Minibinder mutants against a spirochaete single-stranded DNA-binding protein

The target was a single-stranded DNA-binding protein from an unclassified member of the Spirochaetota; the sequence shown may be one domain of it. The binder was a minibinder of 67 residues.

Target sequence: MRNFNLAIVEGRLTQDPELRYTQNGTAMCKFSIANNNAYYKDNELQEEVNFFDITTWSKLAEQCNEYLKKGRRVIINGRLRQSKWQDDEGANHSKLSIIGNQVQFLDSQNGQKNIEEQPV

Starting binder sequence: DNFIFLGPPSPTSALQMLAAASAVLSFLDAHPDALDPGMADSKRRQARRLQRVGREMLRQARRRRAQ

Structure prediction before any mutation:
Amino acid sequence: MRNFNLAIVEGRLTQDPELRYTQNGTAMCKFSIANNNAYYKDNELQEEVNFFDITTWSKLAEQCNEYLKKGRRVIINGRLRQSKWQDDEGANHSKLSIIGNQVQFLDSQNGQKNIEEQPV
Amino acid sequence: DNFIFLGPPSPTSALQMLAAASAVLSFLDAHPDALDPGMADSKRRQARRLQRVGREMLRQARRRRAQ
Repeated sequence: MRNFNLAIVEGRLTQDPELRYTQNGTAMCKFSIANNNAYYKDNELQEEVNFFDITTWSKLAEQCNEYLKKGRRVIINGRLRQSKWQDDEGANHSKLSIIGNQVQFLDSQNGQKNIEEQPV
Repeated sequence: DNFIFLGPPSPTSALQMLAAASAVLSFLDAHPDALDPGMADSKRRQARRLQRVGREMLRQARRRRAQ
């Protein structure tokens, strides 16, 4: 049985994307997003922030590098991926990231802000 | 709306977004005490936002096929 793996997250880029190319010429673009949530509980503001690392490949990577910049609000559709490695001292390490399949953002340059301005 | 999609719009991805949003809304309706009311309201707004994105993606995927 093949397990499903779907991640859909929204946030703002914490810095400009970083584009690199592999030995075989495949583009890879990495960036992080800040995923914020804020709501009131008993008149007290509750806040949470998560930082998600996003990796995109090939044509999508080049598009991300071209169109995204620090502060851009995006929605990522992709999958979770765990990277594992062992350091020189034999300790095991792991890191979660999201492999992006699609990236969506709203172009606010046309002056319509209603959807982007609403709290999430 | 002027959503910009990087990566080709696909009906599969649009349907995944719509299904995920429906699952969240159905859960919140069935379990009204599972979250604080403020958090539940925030999650409902997030799910409805996801529905708008998924519907627009489906519309654009259909337009690309017609071209």

Structures and binding outcomes alike were computed, the outcomes being judged from the interfaces in predicted structures, and nothing was measured.

The first mutant combined D1L, I4V, P9L and S13K, and within the binding region of the binder this set was predicted to disfavor binding compared with the reference, here the starting design. In the reference, the binder's Ile4 paired through its backbone with the target's Phe105 and lay against Phe105 and Asp107. Pro9 and Ser13 only grazed the target, near Gln102, and Asp1 had no lasting contact. The mutant gave no clear predicted placement, so its new contacts are unknown. A long charged lysine may have suited the position of small Ser13 poorly. The reference was unchanged.

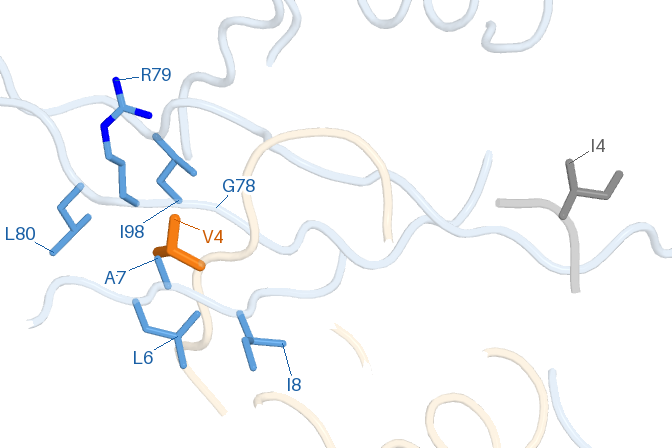
I4V, with the new side chain in orange laid onto the earlier pose, the old one in gray, and target residues including Leu6, Ile8 and Leu80 in blue. In every panel, a dashed line is a polar contact in that particular model; the text goes by what most predictions agree on, which may be fewer bonds.

The next mutant carried N2S, S13D, M17S and A20V, which together probably impaired binding, by prediction. The binder's Asn2 had paired through its backbone with the target's Asp107. On the first helix, Met17 lightly touched Ile8, Asn77 and Gln104, and Ala20 touched Ile8. No reliable pose emerged for the mutant. Replacing Met17 with a small polar serine may have cost nonpolar contact, but four mutations changed at once. None was kept.

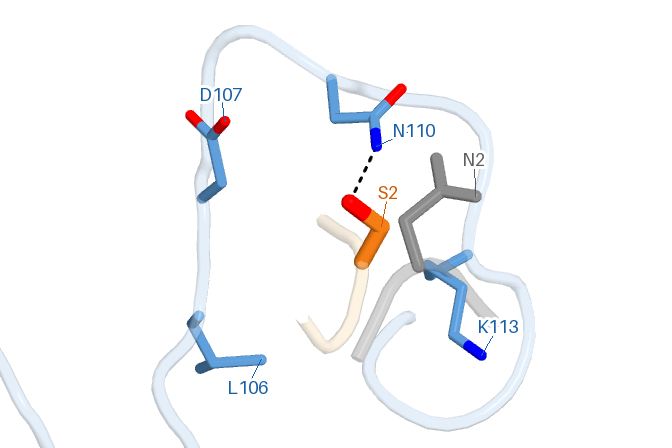
N2S beside the target's Leu106, Asp107, Asn110 and Lys113.

The M17S, D36E, G38I and V53F variant was predicted to bind the target less avidly than the reference. The binder's Asp36 had formed a salt bridge with the target's Lys41, Gly38 sat close to Tyr39 and Tyr40, and Val53 lay against Ile75. The mutant's placement was again unclear. D36E kept the negative charge, so a lost charge there does not explain the result; the added bulk at positions 38 and 53 may have been hard to fit. The reference stayed as it was.

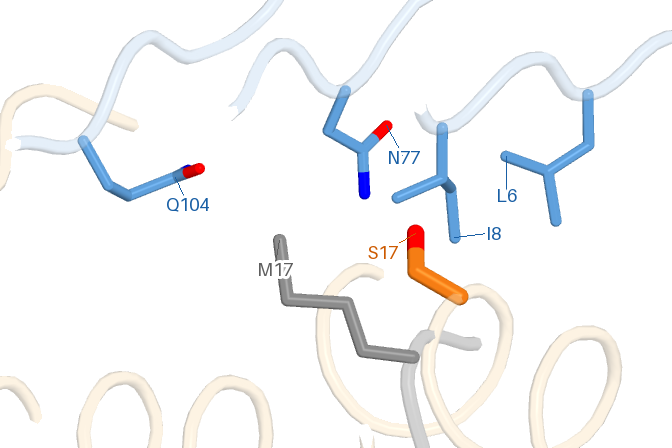
M17S laid onto the earlier pose, with the target's Leu6, Ile8, Asn77 and Gln104.

F5K, Q16R and R49T, all within the binding region, were together predicted to disfavor binding to the target. The binder's Phe5 had rested on the target's Gln104, and Gln16 on Leu6. Arg49 formed a salt bridge with Glu10, despite the like charge of Arg73 nearby. The model did not settle on a pose for the mutant. Threonine has no charge with which to keep the salt bridge, which may have contributed. These mutations were dropped.

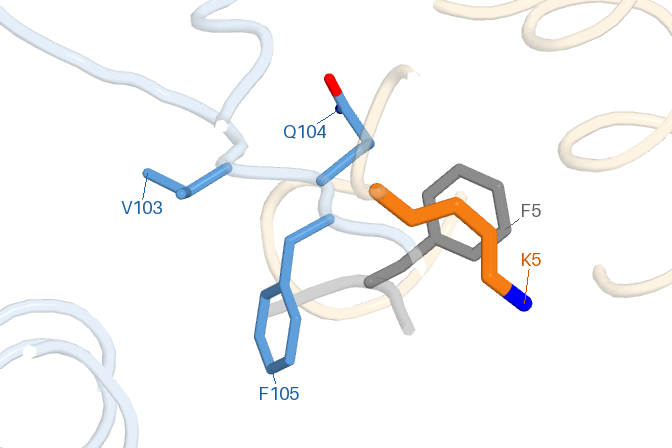
F5K laid onto the earlier pose, near the target's Val103, Gln104 and Phe105.

F3Y and Q60N together probably improved binding, according to the prediction, and both were carried into the reference. The binder's Phe3 had lain against the target's Leu106; Tyr3 covered both Phe105 and Leu106. Residue 60 had no steady contact before or after, while the binder's Leu6 lost its contact with Leu68. The wider aromatic contact at position 3 may have helped, though the pair was not separated.

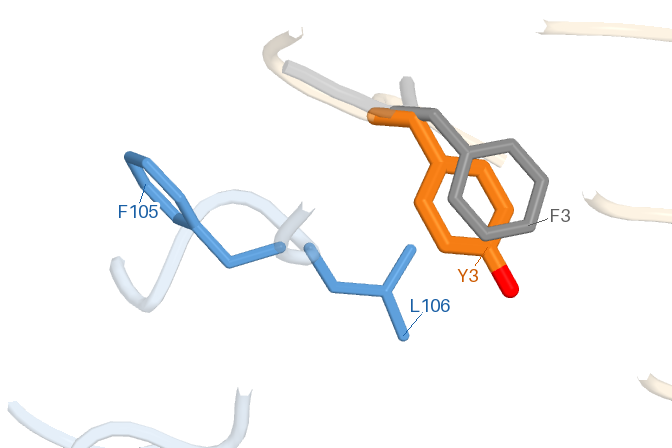
F3Y with the target's Phe105 and Leu106.

The L6E and L50V variant was predicted to bind the target far less avidly than the reference. The binder's Leu6 had nestled among the target's Gln63, Cys64, Tyr67, Val103 and Phe105, with its backbone paired to Val103. Leu50 only brushed Ile8. The mutant had no dependable pose. A negative charge in this largely nonpolar spot is a likely reason for the large loss. Neither mutation was kept.

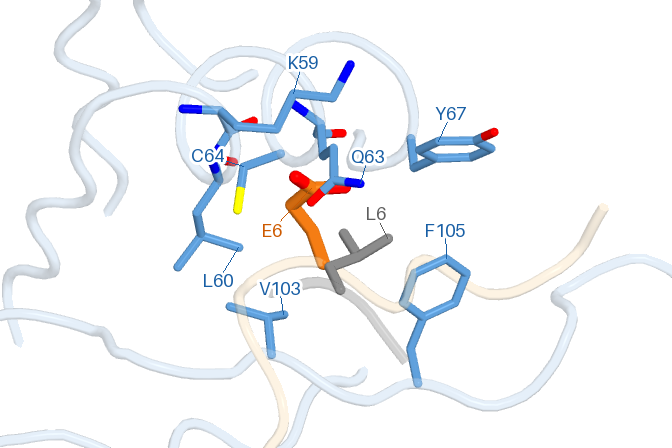
L6E laid onto the earlier pose, surrounded by the target's Gln63, Cys64, Tyr67, Val103 and Phe105.

D36S, K43E and L50I, taken together, were predicted to have a neutral influence on binding to the target. The salt bridge between the binder's Asp36 and the target's Lys41 disappeared, leaving Ser36 lightly touching Tyr40. Position 43 lost a slight contact with Asn37, and Ser42 lost a hydrogen bond to the same residue. Ile50 touched Ile75 instead of Ile8, and Met39 gained contact with Tyr40. The lost salt bridge may have mattered little, or other shifts may have offset it. The reference was left alone.

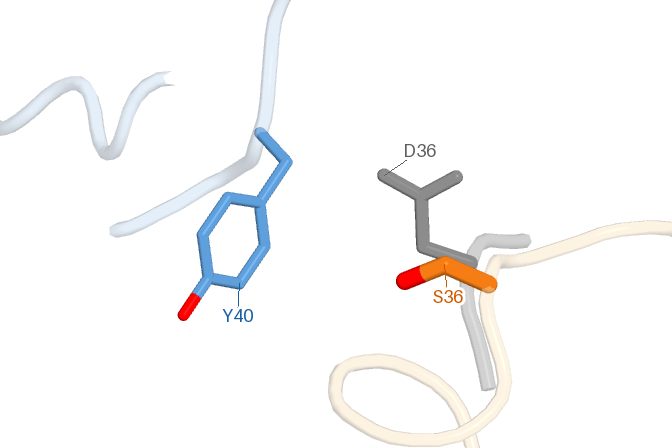
D36S near the target's Tyr40, with the old binder laid onto the new pose.

I4L, L6V and A20L together probably impaired binding, and the predicted loss was large. The binder's Ile4 and Leu6 had both paired through their backbones, with the target's Phe105 and Val103, and both side chains were packed against the target. The mutant's placement could not be resolved. Valine is smaller than leucine and may have filled the space at position 6 less well, but the shares of the other two mutations are unknown. The reference did not change.

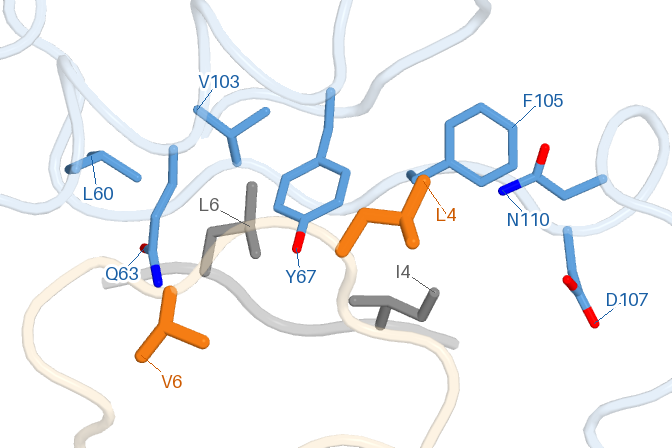
L6V and I4L near the target's Tyr67, Val103, Phe105 and Asp107.

The N2H, I4V, T12V and A19G variant was predicted to bind the target more avidly than the reference, and all four mutations were carried forward. His2 and Val4 kept the backbone pairings with the target's Asp107 and Phe105, and Val4 still lay against Phe105 and Asp107. Positions 12 and 19 had no steady contact. Elsewhere, the binder's Ser13 gained a hydrogen bond to Asn77, Met17 moved from Ile8 to Asn77, and Asp36 exchanged Lys41 for Tyr40. These shifts do not single out a cause, but valine at position 4 was evidently compatible with a good prediction.

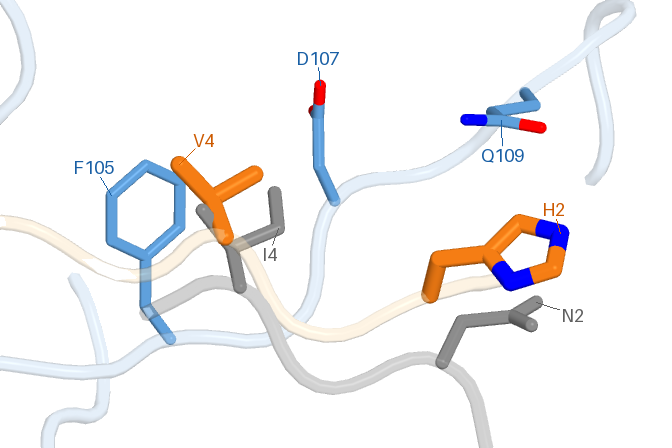
I4V and N2H beside the target's Phe105, Asp107 and Gln109.

D1K, D36I, R49K and M57V were together predicted to disfavor binding to the target. Lys1 lay on the target's Leu106, and Lys49 kept the salt bridge with Glu10. Ile36 gave up the contact and hydrogen bond that Asp36 had made with Tyr40, touching Tyr39 and Lys41 instead. Val57 only skimmed Gln102 and Gln104, where Met57 had packed firmly; its shorter side chain may have weakened that contact. The reference was retained.

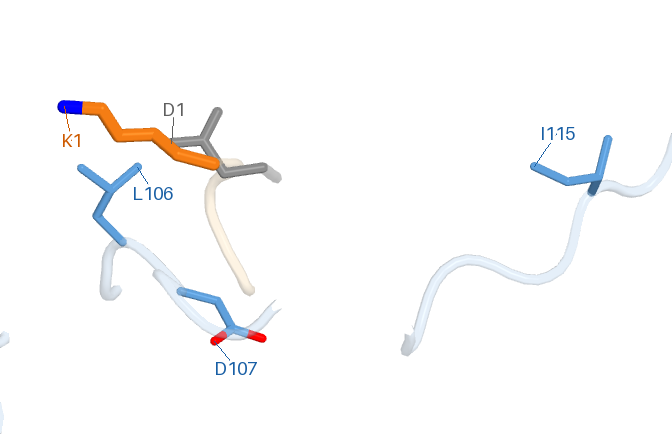
D1K near the target's Leu106, Asp107 and Ile115.

H2T and M17S together probably impaired binding, with a large predicted drop. Thr2 preserved the backbone pairing with the target's Asp107. Ser17 formed a hydrogen bond to Asn77 in place of the packing by Met17, while the binder's Ser13 lost its hydrogen bonds to Asn77 and Gln102. Losing the bulky nonpolar side chain at position 17 may have hurt, but the contacts do not fully account for so large a drop. Both mutations were discarded.

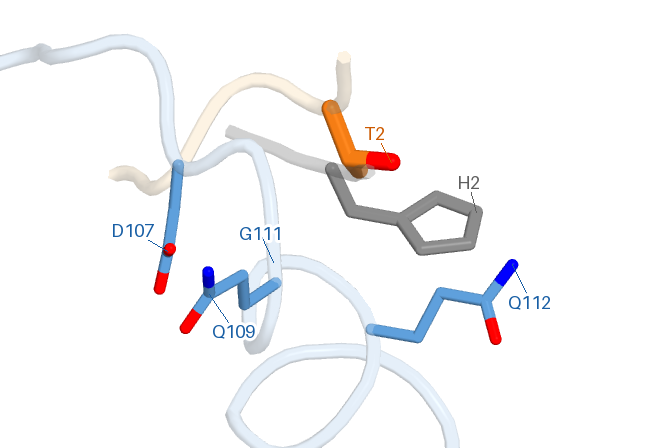
H2T with the target's Asp107, Gln109, Gly111 and Gln112.

The F5L and P9D variant was predicted to bind the target far less avidly than the reference. Leu5 still rested on the target's Gln104 and added Gln102, which Asp9 also touched lightly. The binder's Asp36 regained its salt bridge with Lys41 but left Tyr40, and Met17 and Met39 lost their contacts with Asn77 and Ala38. The missing aromatic ring at position 5 may have mattered more than the added contact. The reference stood.

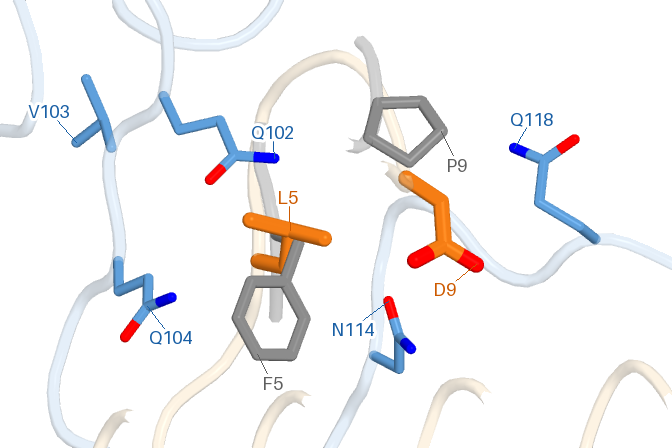
F5L and P9D near the target's Gln102, Val103 and Gln104.

P8E, D36P and M39L, all in the binding region, were together predicted to favor binding to the target, and they joined the reference. Glu8 kept its backbone hydrogen bond to the target's Gln102. Pro36 still packed against Tyr40 without the former hydrogen bond, and Leu39 stayed on Ala38 but left Tyr40. Contacts were kept or lost rather than gained, so they do not explain the improvement.

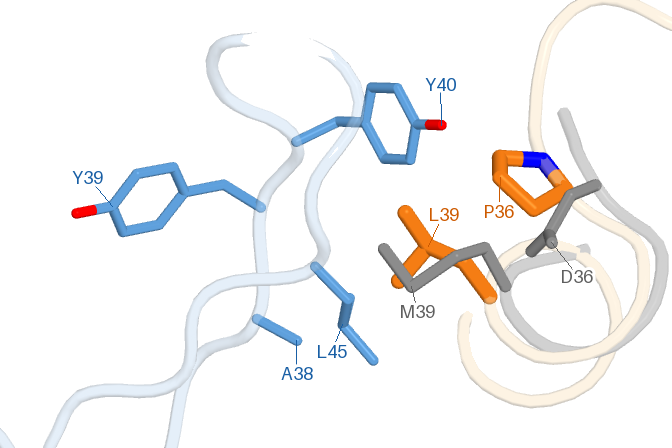
M39L and D36P near the target's Ala38, Tyr39 and Tyr40.

E8R, R49L and M57F together probably impaired binding, again by a large predicted margin. Arg8 kept the backbone hydrogen bond to the target's Gln102, and Phe57 still packed there. Leu49 turned to Ile75 and lost the salt bridge with Glu10. Leaving that negative charge without its partner is a plausible cost, though not an isolated one. The mutations were rejected.

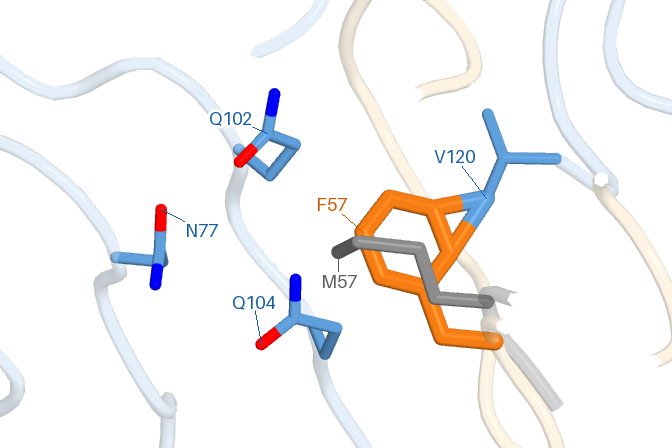
M57F near the target's Asn77, Gln102, Gln104 and Val120.

The L6Q, M17A and L39F variant was predicted to bind the target far less avidly than the reference. Before the change, the binder's Leu6 was buried against residues including the target's Tyr67, Leu68 and Phe105, Met17 lay on Asn77, and Leu39 on Ala38. No trustworthy pose was obtained afterwards. A polar glutamine may have been a poor replacement for Leu6 in these surroundings. The reference was kept.

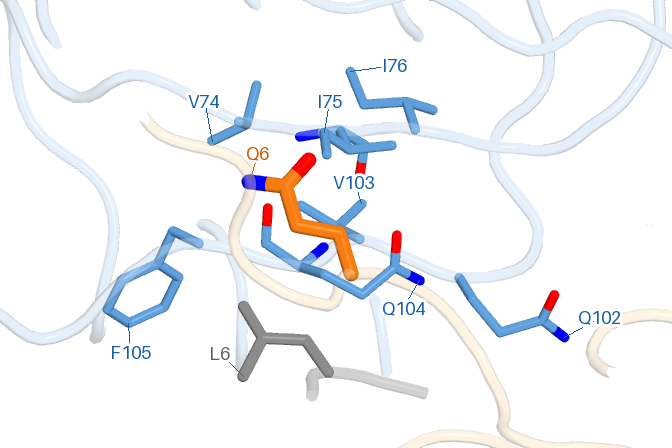
L6Q laid onto the earlier pose, with the target's Ile75, Val103 and Phe105 among the residues drawn.

M17Q and R52Q were together predicted to disfavor binding to the target. Gln17 left the target's Asn77, packed on Ile8 and formed a hydrogen bond to Gln104. Arg52 lost a faint contact with Leu106, the binder's Tyr3 lost Ile75 and Gln104, and Ser13 lost its hydrogen bond to Asn77. Glutamine is similar in length to methionine but polar, so nonpolar character may matter at position 17. Neither mutation was adopted.

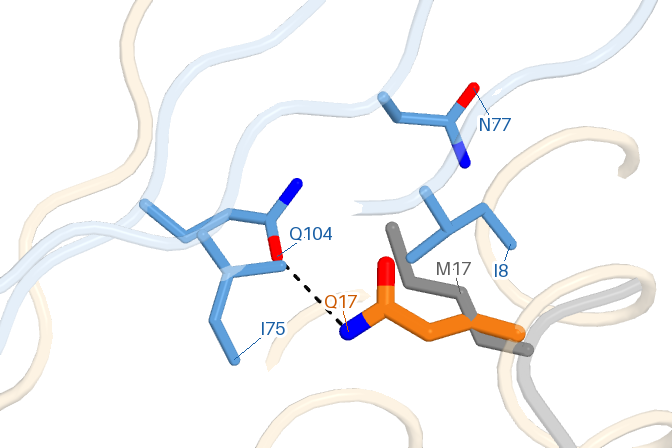
M17Q with the target's Ile8, Ile75, Asn77 and Gln104.

P11E, S13A and Q51R together probably improved binding, by prediction, and all three entered the reference. Ala13 gave up the hydrogen bonds that Ser13 had made to the target's Asn77 and Gln102, keeping only light contact. Positions 11 and 51 had no steady contact before or after. The hydrogen bonds at position 13 thus seemed dispensable, but the contacts do not show where the gain came from.

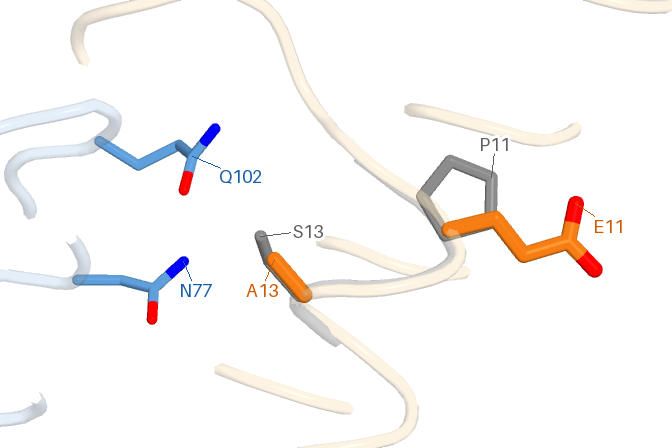
S13A and P11E near the target's Asn77 and Gln102.

The L6T, G7L, P36F and M57Q variant was predicted to bind the target far less avidly than the reference. The binder's Gly7 had made a backbone hydrogen bond to the target's Gln63, Pro36 had packed on Tyr40, and Met57 on Gln102. The mutant's pose was uncertain. Threonine is smaller and more polar than Leu6, which may have weakened the nonpolar contact, but four changes were mixed. All were set aside.

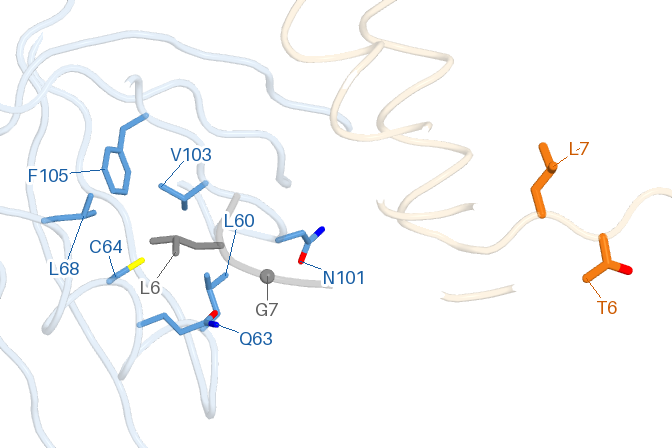
L6T and G7L laid onto the earlier pose, near the target's Gln63, Cys64, Val103 and Phe105.

S26R and R48E together were predicted to have a neutral influence on binding to the target. Neither position had a steady contact with the target before or after, which fits the lack of effect even though both mutations altered charge. They were not carried forward.

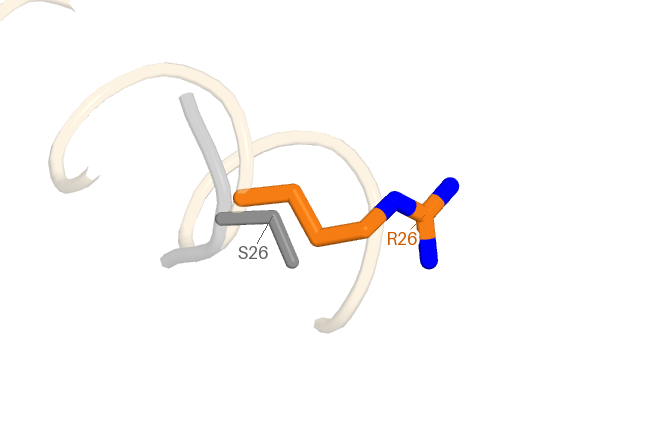
S26R, with no target residue close enough to be drawn.

The best design overall was therefore the reference completed by P11E, S13A and Q51R, predicted to bind far better than the starting design.

Final binder sequence: DHYVFLGEPSEVAALQMLGAASAVLSFLDAHPDALPPGLADSKRRQARRLRRVGREMLRNARRRRAQ

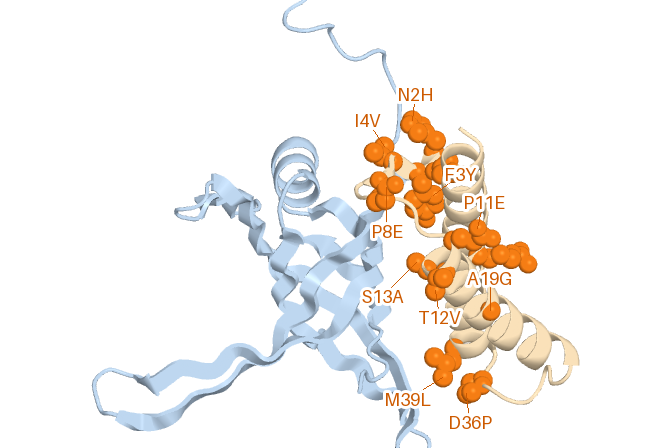
The whole final complex, with the target in pale blue, the binder in pale orange, and side chains that differ from the start as orange spheres.

The predictions favor a binder whose first strand pairs through its backbone with the target's Val103, Phe105 and Asp107. Position 6 gives the most consistent lesson: keep leucine against Gln63, Cys64, Tyr67, Val103 and Phe105. Every mutant with glutamate, valine, glutamine or threonine there fared far worse, though always alongside other mutations. Phenylalanine is favored at position 5, an aromatic residue at 3, and isoleucine or valine at 4.

On the helices, Met17 and Met57 appear worth keeping near Asn77 and Gln102; none of their tested replacements appeared in an improved mutant. Arg49 is favored opposite Glu10, and even lysine, which kept the salt bridge, came in a weaker set. Position 13 favors something small, serine or alanine, over a charged side chain. Position 39 accepts methionine or leucine, while phenylalanine appeared only in a much weaker mutant. Near Tyr40, position 36 tolerates aspartate, serine or proline, so a salt bridge to Lys41 seems optional.

The main things to avoid are charge or polarity at position 6 and the loss of the aromatic ring at position 5. Positions without steady contact, such as 26 and 48, seem freer to vary. Because mutations were tested in groups, these remain predicted preferences rather than isolated effects.